Mutations in an antibody Fv designed against a DUF4402 protein

The target is a DUF4402 domain-containing protein from Novosphingobium sp.

Target sequence: MSEANRHFDQLEQVKMSKINKISALALSGAALAVAQPAYAQSSVDASVAVVNPLTIGSVLSLSFGDIVPGATAGSVTVDTNDTRTASGVTLASNGTTVRSGVVNLSGAGAATFSVAIGGVGGNPVKLTKSDDDAKSMTVDTFKVRVSTDNTETEQTSSIAGALASGAAALYIGGRLNVGASADLPVGEYSTNHTGGNPIQVTVSYN

Starting Fv, with heavy and light chains each numbered sequentially: VH: QVQLVQSGAEVKKPGSSVKVSCKASGGLLSKFIVSWVRQAPGQGLEWMGGIFVVLDKTNYAQKFQGRVTITADESSAYMELSSLRSEDTAVYYCATNSYPVPSLVSDYWGQGTLVTVSS VL: DIQMTQSPSTLSASVGDRVTITCRASQNVLKFLAWYQQKPGKAPNLLIYKASDLHTGVPSRFSGSGSGTEFTLTISSLQPDDLATYYCQQVAYGPTFGQGTKVEVK

Modelled complex:
Amino acid sequence: MSEANRHFDQLEQVKMSKINKISALALSGAALAVAQPAYAQSSVDASVAVVNPLTIGSVLSLSFGDIVPGATAGSVTVDTNDTRTASGVTLASNGTTVRSGVVNLSGAGAATFSVAIGGVGGNPVKLTKSDDDAKSMTVDTFKVRVSTDNTETEQTSSIAGALASGAAALYIGGRLNVGASADLPVGEYSTNHTGGNPIQVTVSYN
Amino acid sequence: QVQLVQSGAEVKKPGSSVKVSCKASGGLLSKFIVSWVRQAPGQGLEWMGGIFVVLDKTNYAQKFQGRVTITADESSAYMELSSLRSEDTAVYYCATNSYPVPSLVSDYWGQGTLVTVSS
Amino acid sequence: DIQMTQSPSTLSASVGDRVTITCRASQNVLKFLAWYQQKPGKAPNLLIYKASDLHTGVPSRFSGSGSGTEFTLTISSLQPDDLATYYCQQVAYGPTFGQGTKVEVK
């Protein structure tokens, strides 16, 4: 090498950990050579966060209480505050508690999530008579209240929510479609009987 | 409307325990989250823990973990604080959310219970 | 725990003044913030929840704003009944209160 300044190459190797900043300044005019770095180097940080999984804990069932069907089809609605209303159906009180469904969620701090409520397999939610699965009623028109916001929303698509302190409760209401009394024998109807189809609650982080 | 009525003032020695009760009237606690909040004389508010009554699910502030126990039934909630120190002298409130107020925010408050810990 | 820092600690204002109290969270609490009013010898009263929702029965001169880490309680025209200590509370994580802001008339 005819350049007496070629110990720059050694100096730049020694300086590599500090100096990827000496850019190509063209100071070539006055024997003024700006040393180009022998190579460029930088570092890129990486990170990951491990978070609590979104899980469903304790659940309580949705209960429409005791009813007497009318001569024609009607409905019974239980809202997310356990208020029951009816159209064409007589509401009775014979020991069965009226209650919205309750789902307890746990997960990461104030993480946001989505909820979808429907029947298993995309089929209608269906209550069948304990000893005759040909006798049934369906549930639709789901309402959801997330405890951390506490606004009741009728589900038309997925429902947004957030955890607070790693937890939330979901309150689930719905509308029971009640056929005429002639088609509904006295008895207990449940999604848990043969031929029934339960409420499926699907939650996921956003 | 739910009203929260707390047990009366207590004077305790260091190292003992205190149990404060909170009774609901005009309704049931079953659908509420009941919180316990304390306030030392001349100081701010401090959340101690809470219970989601219907699910019997408790959560405690880290500072009180191991010293506080919160329980409830349909009409009453209870807070027990053990290994009392003089700095535990405070007014202890029970408080609850009601629809549409979200969980852990409190719109009903008990009248408070003064606990004095004197050496 | 999430630190909640209120400003100012003490505030003197005249009847009719616009009063602003700020609350800063040490990390993002979304809109999971409430404001309370407390008068001497009394339990706190809820004013605002979800950062900006006015609780039933609270006068409309009270308003809340903000999200994330910065929040504001505003009293548009201070009344004598508004003399109190005000607390913010986050509930996104283990609930924590700000240290309080005492509002005095002068």

All structures and binding effects described here come from computation rather than experiment.

Design 1. Heavy L104R and light G94Y together are predicted to be severely damaging relative to the starting Fv, which remains the parent. In the parent, heavy L104 in CDR-H3 grazes target A164 and S165, and the backbone of light G94 in CDR-L3 hydrogen-bonds to target S165. The mutant cannot be placed reliably on the target. Added charge or bulk beside this target loop may be responsible, but the two mutations are not separated.

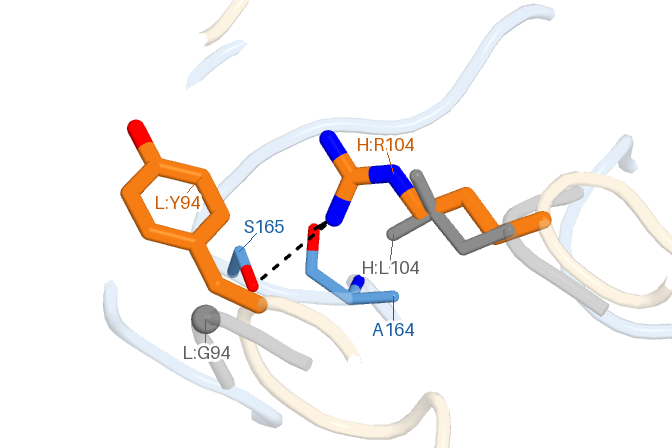
Heavy L104R and light G94Y beside target A164 and S165, with old side chains in gray, new ones in orange and target residues in blue. The close-ups each come from a single predicted structure, whose polar contacts are dashed; a bond that most other predictions lack is treated as absent in the text.

Design 2. With heavy S103N and light Y93L, predicted affinity is much lower, and neither is kept. Heavy S103 in CDR-H3 rests against target S147 and shares a backbone-to-backbone hydrogen bond with it, while light Y93 in CDR-L3 covers target G109 and A110. No dependable complex emerges for the mutant, so its contacts cannot show which mutation is at fault.

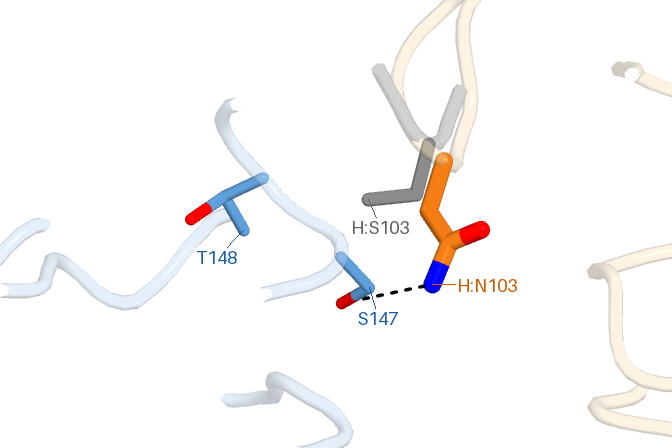
Heavy S103N with target S147 and T148.

Design 3. Light L30K and light V91I are predicted to boost binding. In CDR-L1, a leucine that only brushes target A110 becomes a lysine that hydrogen-bonds to its backbone. In CDR-L3, the valine has little contact, whereas isoleucine packs against target A164 and bonds to target S165 through its backbone. The neighboring bond from light G94 to target S165 is lost. Both mutations turn marginal contacts into definite ones, so either may contribute, and this design becomes the parent.

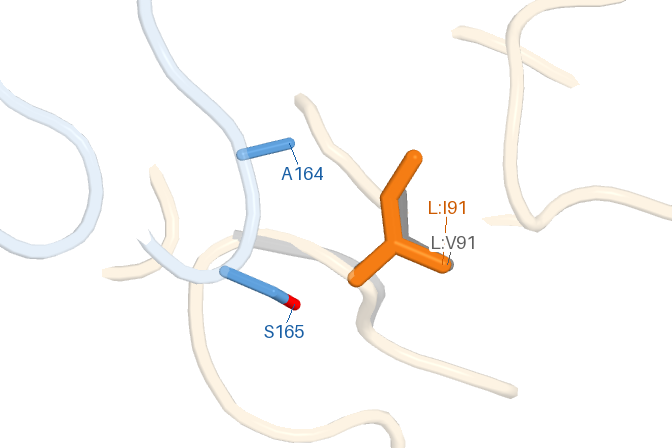
Light V91I with target A164 and S165.

Design 4. Heavy S103L with heavy L104R gives a large predicted loss, leaving the parent unchanged. The parent's serine hydrogen-bonds to target S147 through both backbone and hydroxyl, and heavy L104 skims target A164 and S165. The mutant's binding position is uncertain. Heavy L104R also occurs in design 1, which casts suspicion on the arginine, although losing the hydroxyl could matter too.

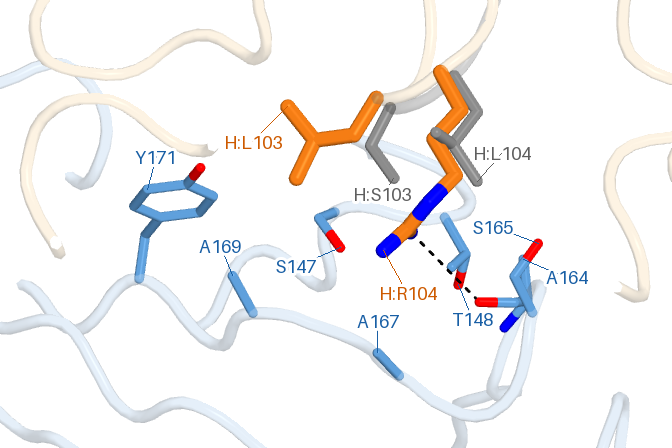
Heavy S103L and L104R with target S147, T148, A164, S165, A167, A169 and Y171.

Design 5. Light F32L and light G94D are predicted to diminish binding and are not carried forward. The CDR-L1 phenylalanine lies across target A110, A162 and A164, while leucine makes only glancing contact with target T148 and L163. The aspartate hydrogen-bonds to target S165, but light I91 and Y93 each lose a backbone bond to that serine. A broad ring plausibly covers the alanine patch better, though the rearranged bonds may share the blame.

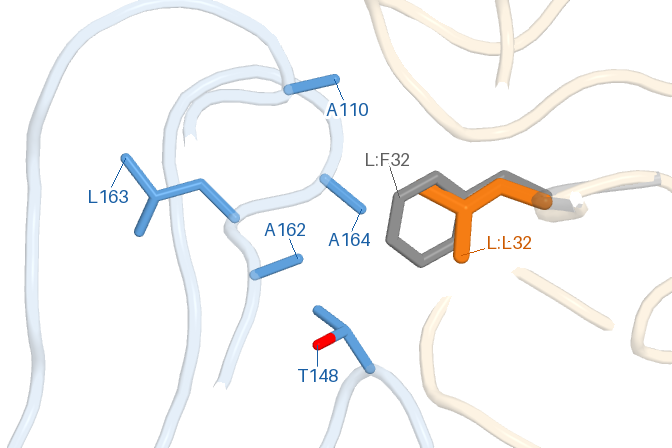
Light F32L with target A110, T148, A162, L163 and A164.

Design 6. Heavy L104W alone is predicted to be advantageous. Where leucine hardly reaches the target loop, tryptophan packs against target A164 and hydrogen-bonds to its backbone. The indole probably suits this site because it combines a wide nonpolar face with an uncharged hydrogen-bond donor. Elsewhere, heavy F52 exchanges target V102 for A167 and A168, and light G94 regains its bond to target S165. The tryptophan joins the parent.

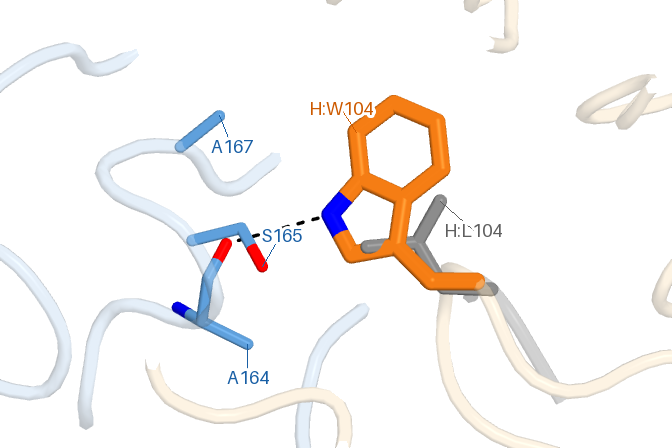
Heavy L104W with target A164, S165 and A167.

Design 7. Heavy P102G is predicted to be very harmful, and the parent keeps its proline. This CDR-H3 residue sits against target T148 and D149; with glycine, no trustworthy arrangement of the complex is found. Glycine removes both the packing surface and the ring's restraint on the backbone, which may leave the loop too flexible to present its neighbors to the target.

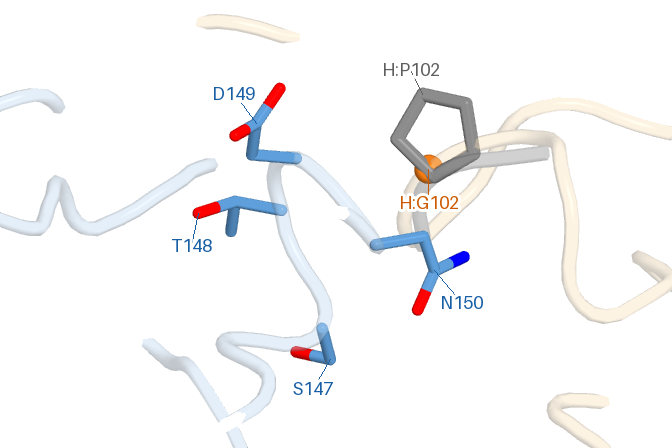
Heavy P102G with target S147, T148, D149 and N150.

Design 8. Heavy L55F and heavy S103I yield a predicted gain, and both enter the parent. In CDR-H2, phenylalanine retains the leucine's contacts with target S58, V102 and N104 and extends to target V59 and L60. Isoleucine gives up the serine's hydroxyl bonds but keeps the backbone bond to target S147 and adds packing against target T148. The backbone of heavy P100 also gains a bond to target N150. Wider nonpolar contact at either mutated site could explain the result.

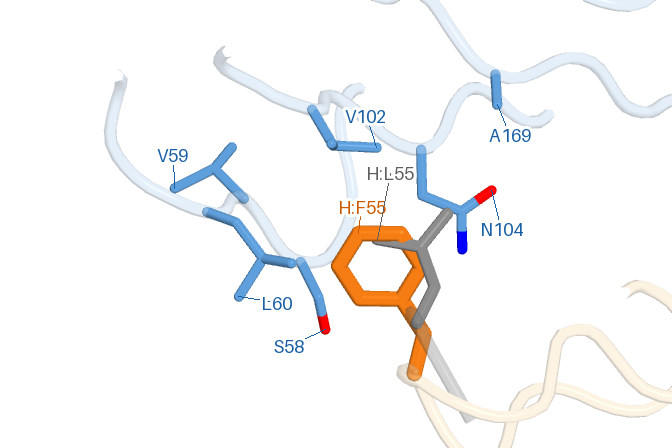
Heavy L55F with target S58, V59, L60, V102, N104 and A169.

Design 9. Light A92I and light G94T are predicted to be tolerated, with essentially no change. Isoleucine preserves the alanine's backbone bond to target S165 and adds contact with target A110, while threonine loses the glycine's bond to target S165. Heavy Y99 and P100 also lose contacts with target N150. Gains and losses appear to cancel, and the parent is retained.

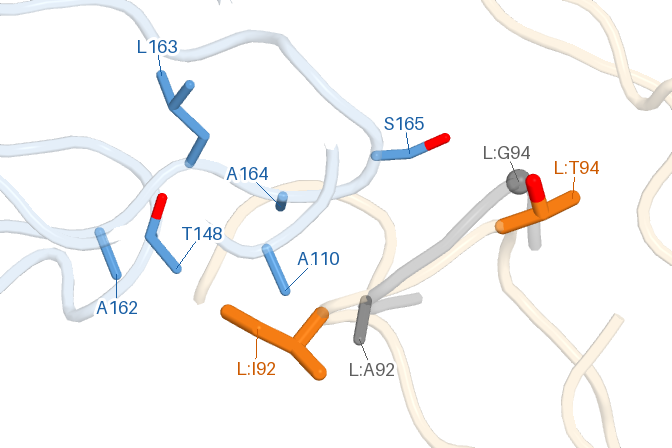
Light A92I and G94T with target A110, T148 and A162 through S165.

Design 10. Heavy P102L and light I91L make predicted affinity far lower, so both are dropped. The heavy-chain leucine touches target T148, D149 and N150, where proline packs only against T148. The light-chain leucine keeps the backbone bonds to target S165 but loses the isoleucine's packing against target A164. These contacts do not readily explain so large an effect. Together with design 7, the result suggests that proline's influence on loop shape matters.

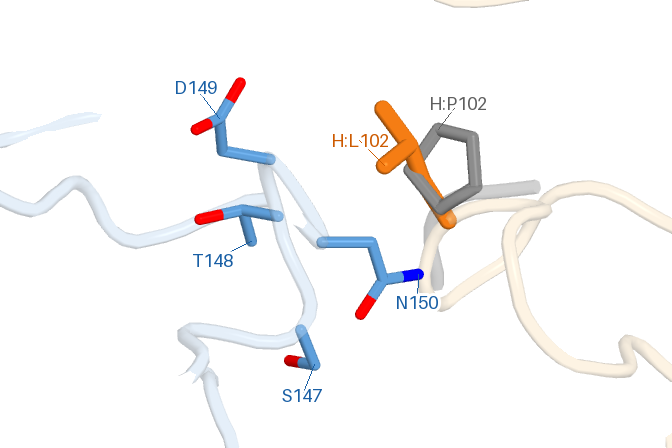
Heavy P102L with target S147, T148, D149 and N150.

Design 11. Heavy I103A is predicted to be damaging, and isoleucine stays. Alanine preserves the backbone bond and packing with target S147 but no longer reaches target T148, and the bond from heavy P100 to target N150 disappears. This single mutation suggests that side-chain bulk here contributes beyond what the backbone provides.

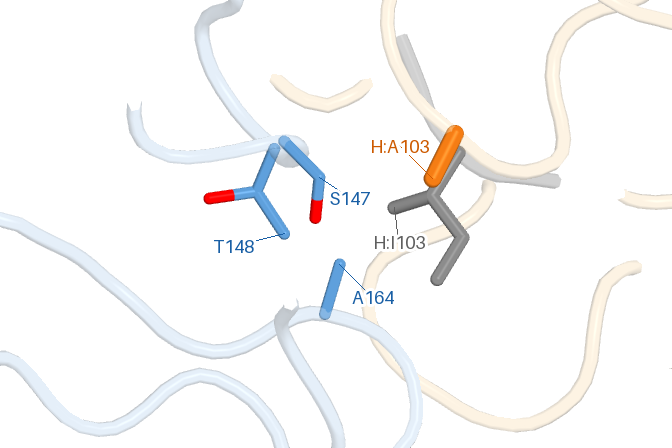
Heavy I103A with target S147, T148 and A164.

Design 12. Heavy I103E brings a large predicted loss and is not adopted. Glutamate keeps the backbone bond to target S147 and the contact with target T148, and replaces packing against S147 with a side-chain hydrogen bond. The contacts alone do little to explain the outcome. A likely cost is the partial burial of a negative charge with no compensating salt bridge.

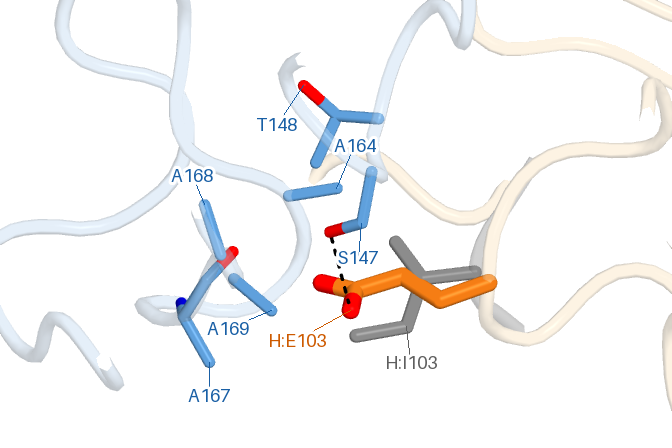
Heavy I103E with target S147, T148, A164 and A167 through A169.

Design 13. Heavy V54R and heavy P100K are predicted to diminish binding sharply, and the parent stands. In CDR-H2, arginine keeps the valine's contact with target L60 and adds a salt bridge to target D82. In CDR-H3, lysine loses the proline's backbone bond to target N150. Heavy Y99 picks up such a bond but leaves target R145. Removing the proline may disturb the loop, although a penalty from the arginine cannot be excluded.

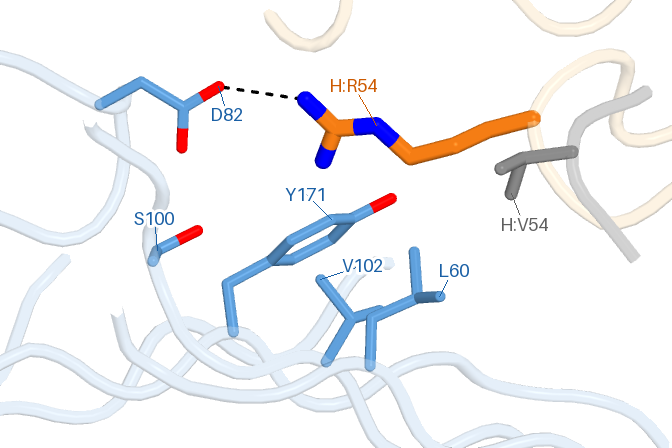
Heavy V54R with target L60, D82, S100, V102 and Y171.

Design 14. Heavy F55M and heavy I103F are predicted to be helpful, and both are kept. Methionine stays on target N104 but trades target S58, V59, L60 and V102 for G57, L105 and S106. The new phenylalanine maintains the backbone bond to target S147 and exchanges the isoleucine's contact with target T148 for A167, A168 and A169. These small side chains plausibly offer a flat bed for an aromatic ring, but neither mutation is tested alone.

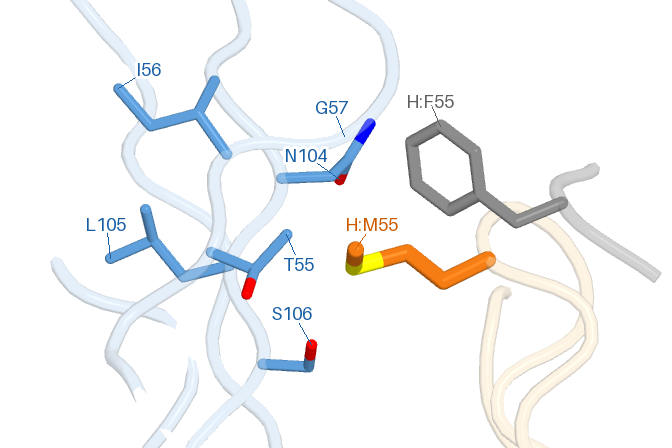
Heavy F55M with target T55 through G57 and N104 through S106, the old binder being superimposed on the new pose.

Design 14 is the best overall, with much higher predicted affinity than the starting Fv and a confidently modelled interface. Relative to the start, it carries heavy L55M, S103F and L104W and light L30K and V91I.

Final sequence: VH: QVQLVQSGAEVKKPGSSVKVSCKASGGLLSKFIVSWVRQAPGQGLEWMGGIFVVMDKTNYAQKFQGRVTITADESSAYMELSSLRSEDTAVYYCATNSYPVPFWVSDYWGQGTLVTVSS VL: DIQMTQSPSTLSASVGDRVTITCRASQNVKKFLAWYQQKPGKAPNLLIYKASDLHTGVPSRFSGSGSGTEFTLTISSLQPDDLATYYCQQIAYGPTFGQGTKVEVK

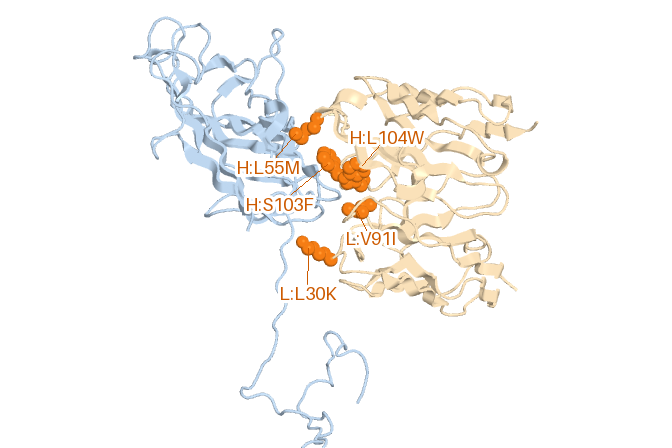
The final complex, with the target in pale blue, the binder in pale orange and side chains that differ from the start as orange spheres.

The predictions favor large, uncharged side chains over the target's alanine-rich surface, anchored by backbone hydrogen bonds to target S147, N150 and S165. Single mutations support tryptophan at heavy 104 against target A164, proline at heavy 102 and nonpolar bulk at heavy 103, where the best design has phenylalanine. Support is less direct, coming from paired mutations, for methionine at heavy 55 near target N104, lysine at light 30, phenylalanine at light 32 and isoleucine at light 91. Heavy F52 and Y99 supply aromatic packing, and light K50 forms a salt bridge with target D149, although these positions are never varied.

The predictions disfavor alanine and especially glutamate at heavy 103, as well as glycine at heavy 102. Every design that replaces a CDR-H3 proline or puts arginine at heavy 104 shows a large predicted loss, though most also carry another mutation. An added hydrogen bond or salt bridge does not ensure a predicted gain; preserving loop shape and nonpolar coverage appears to count for more.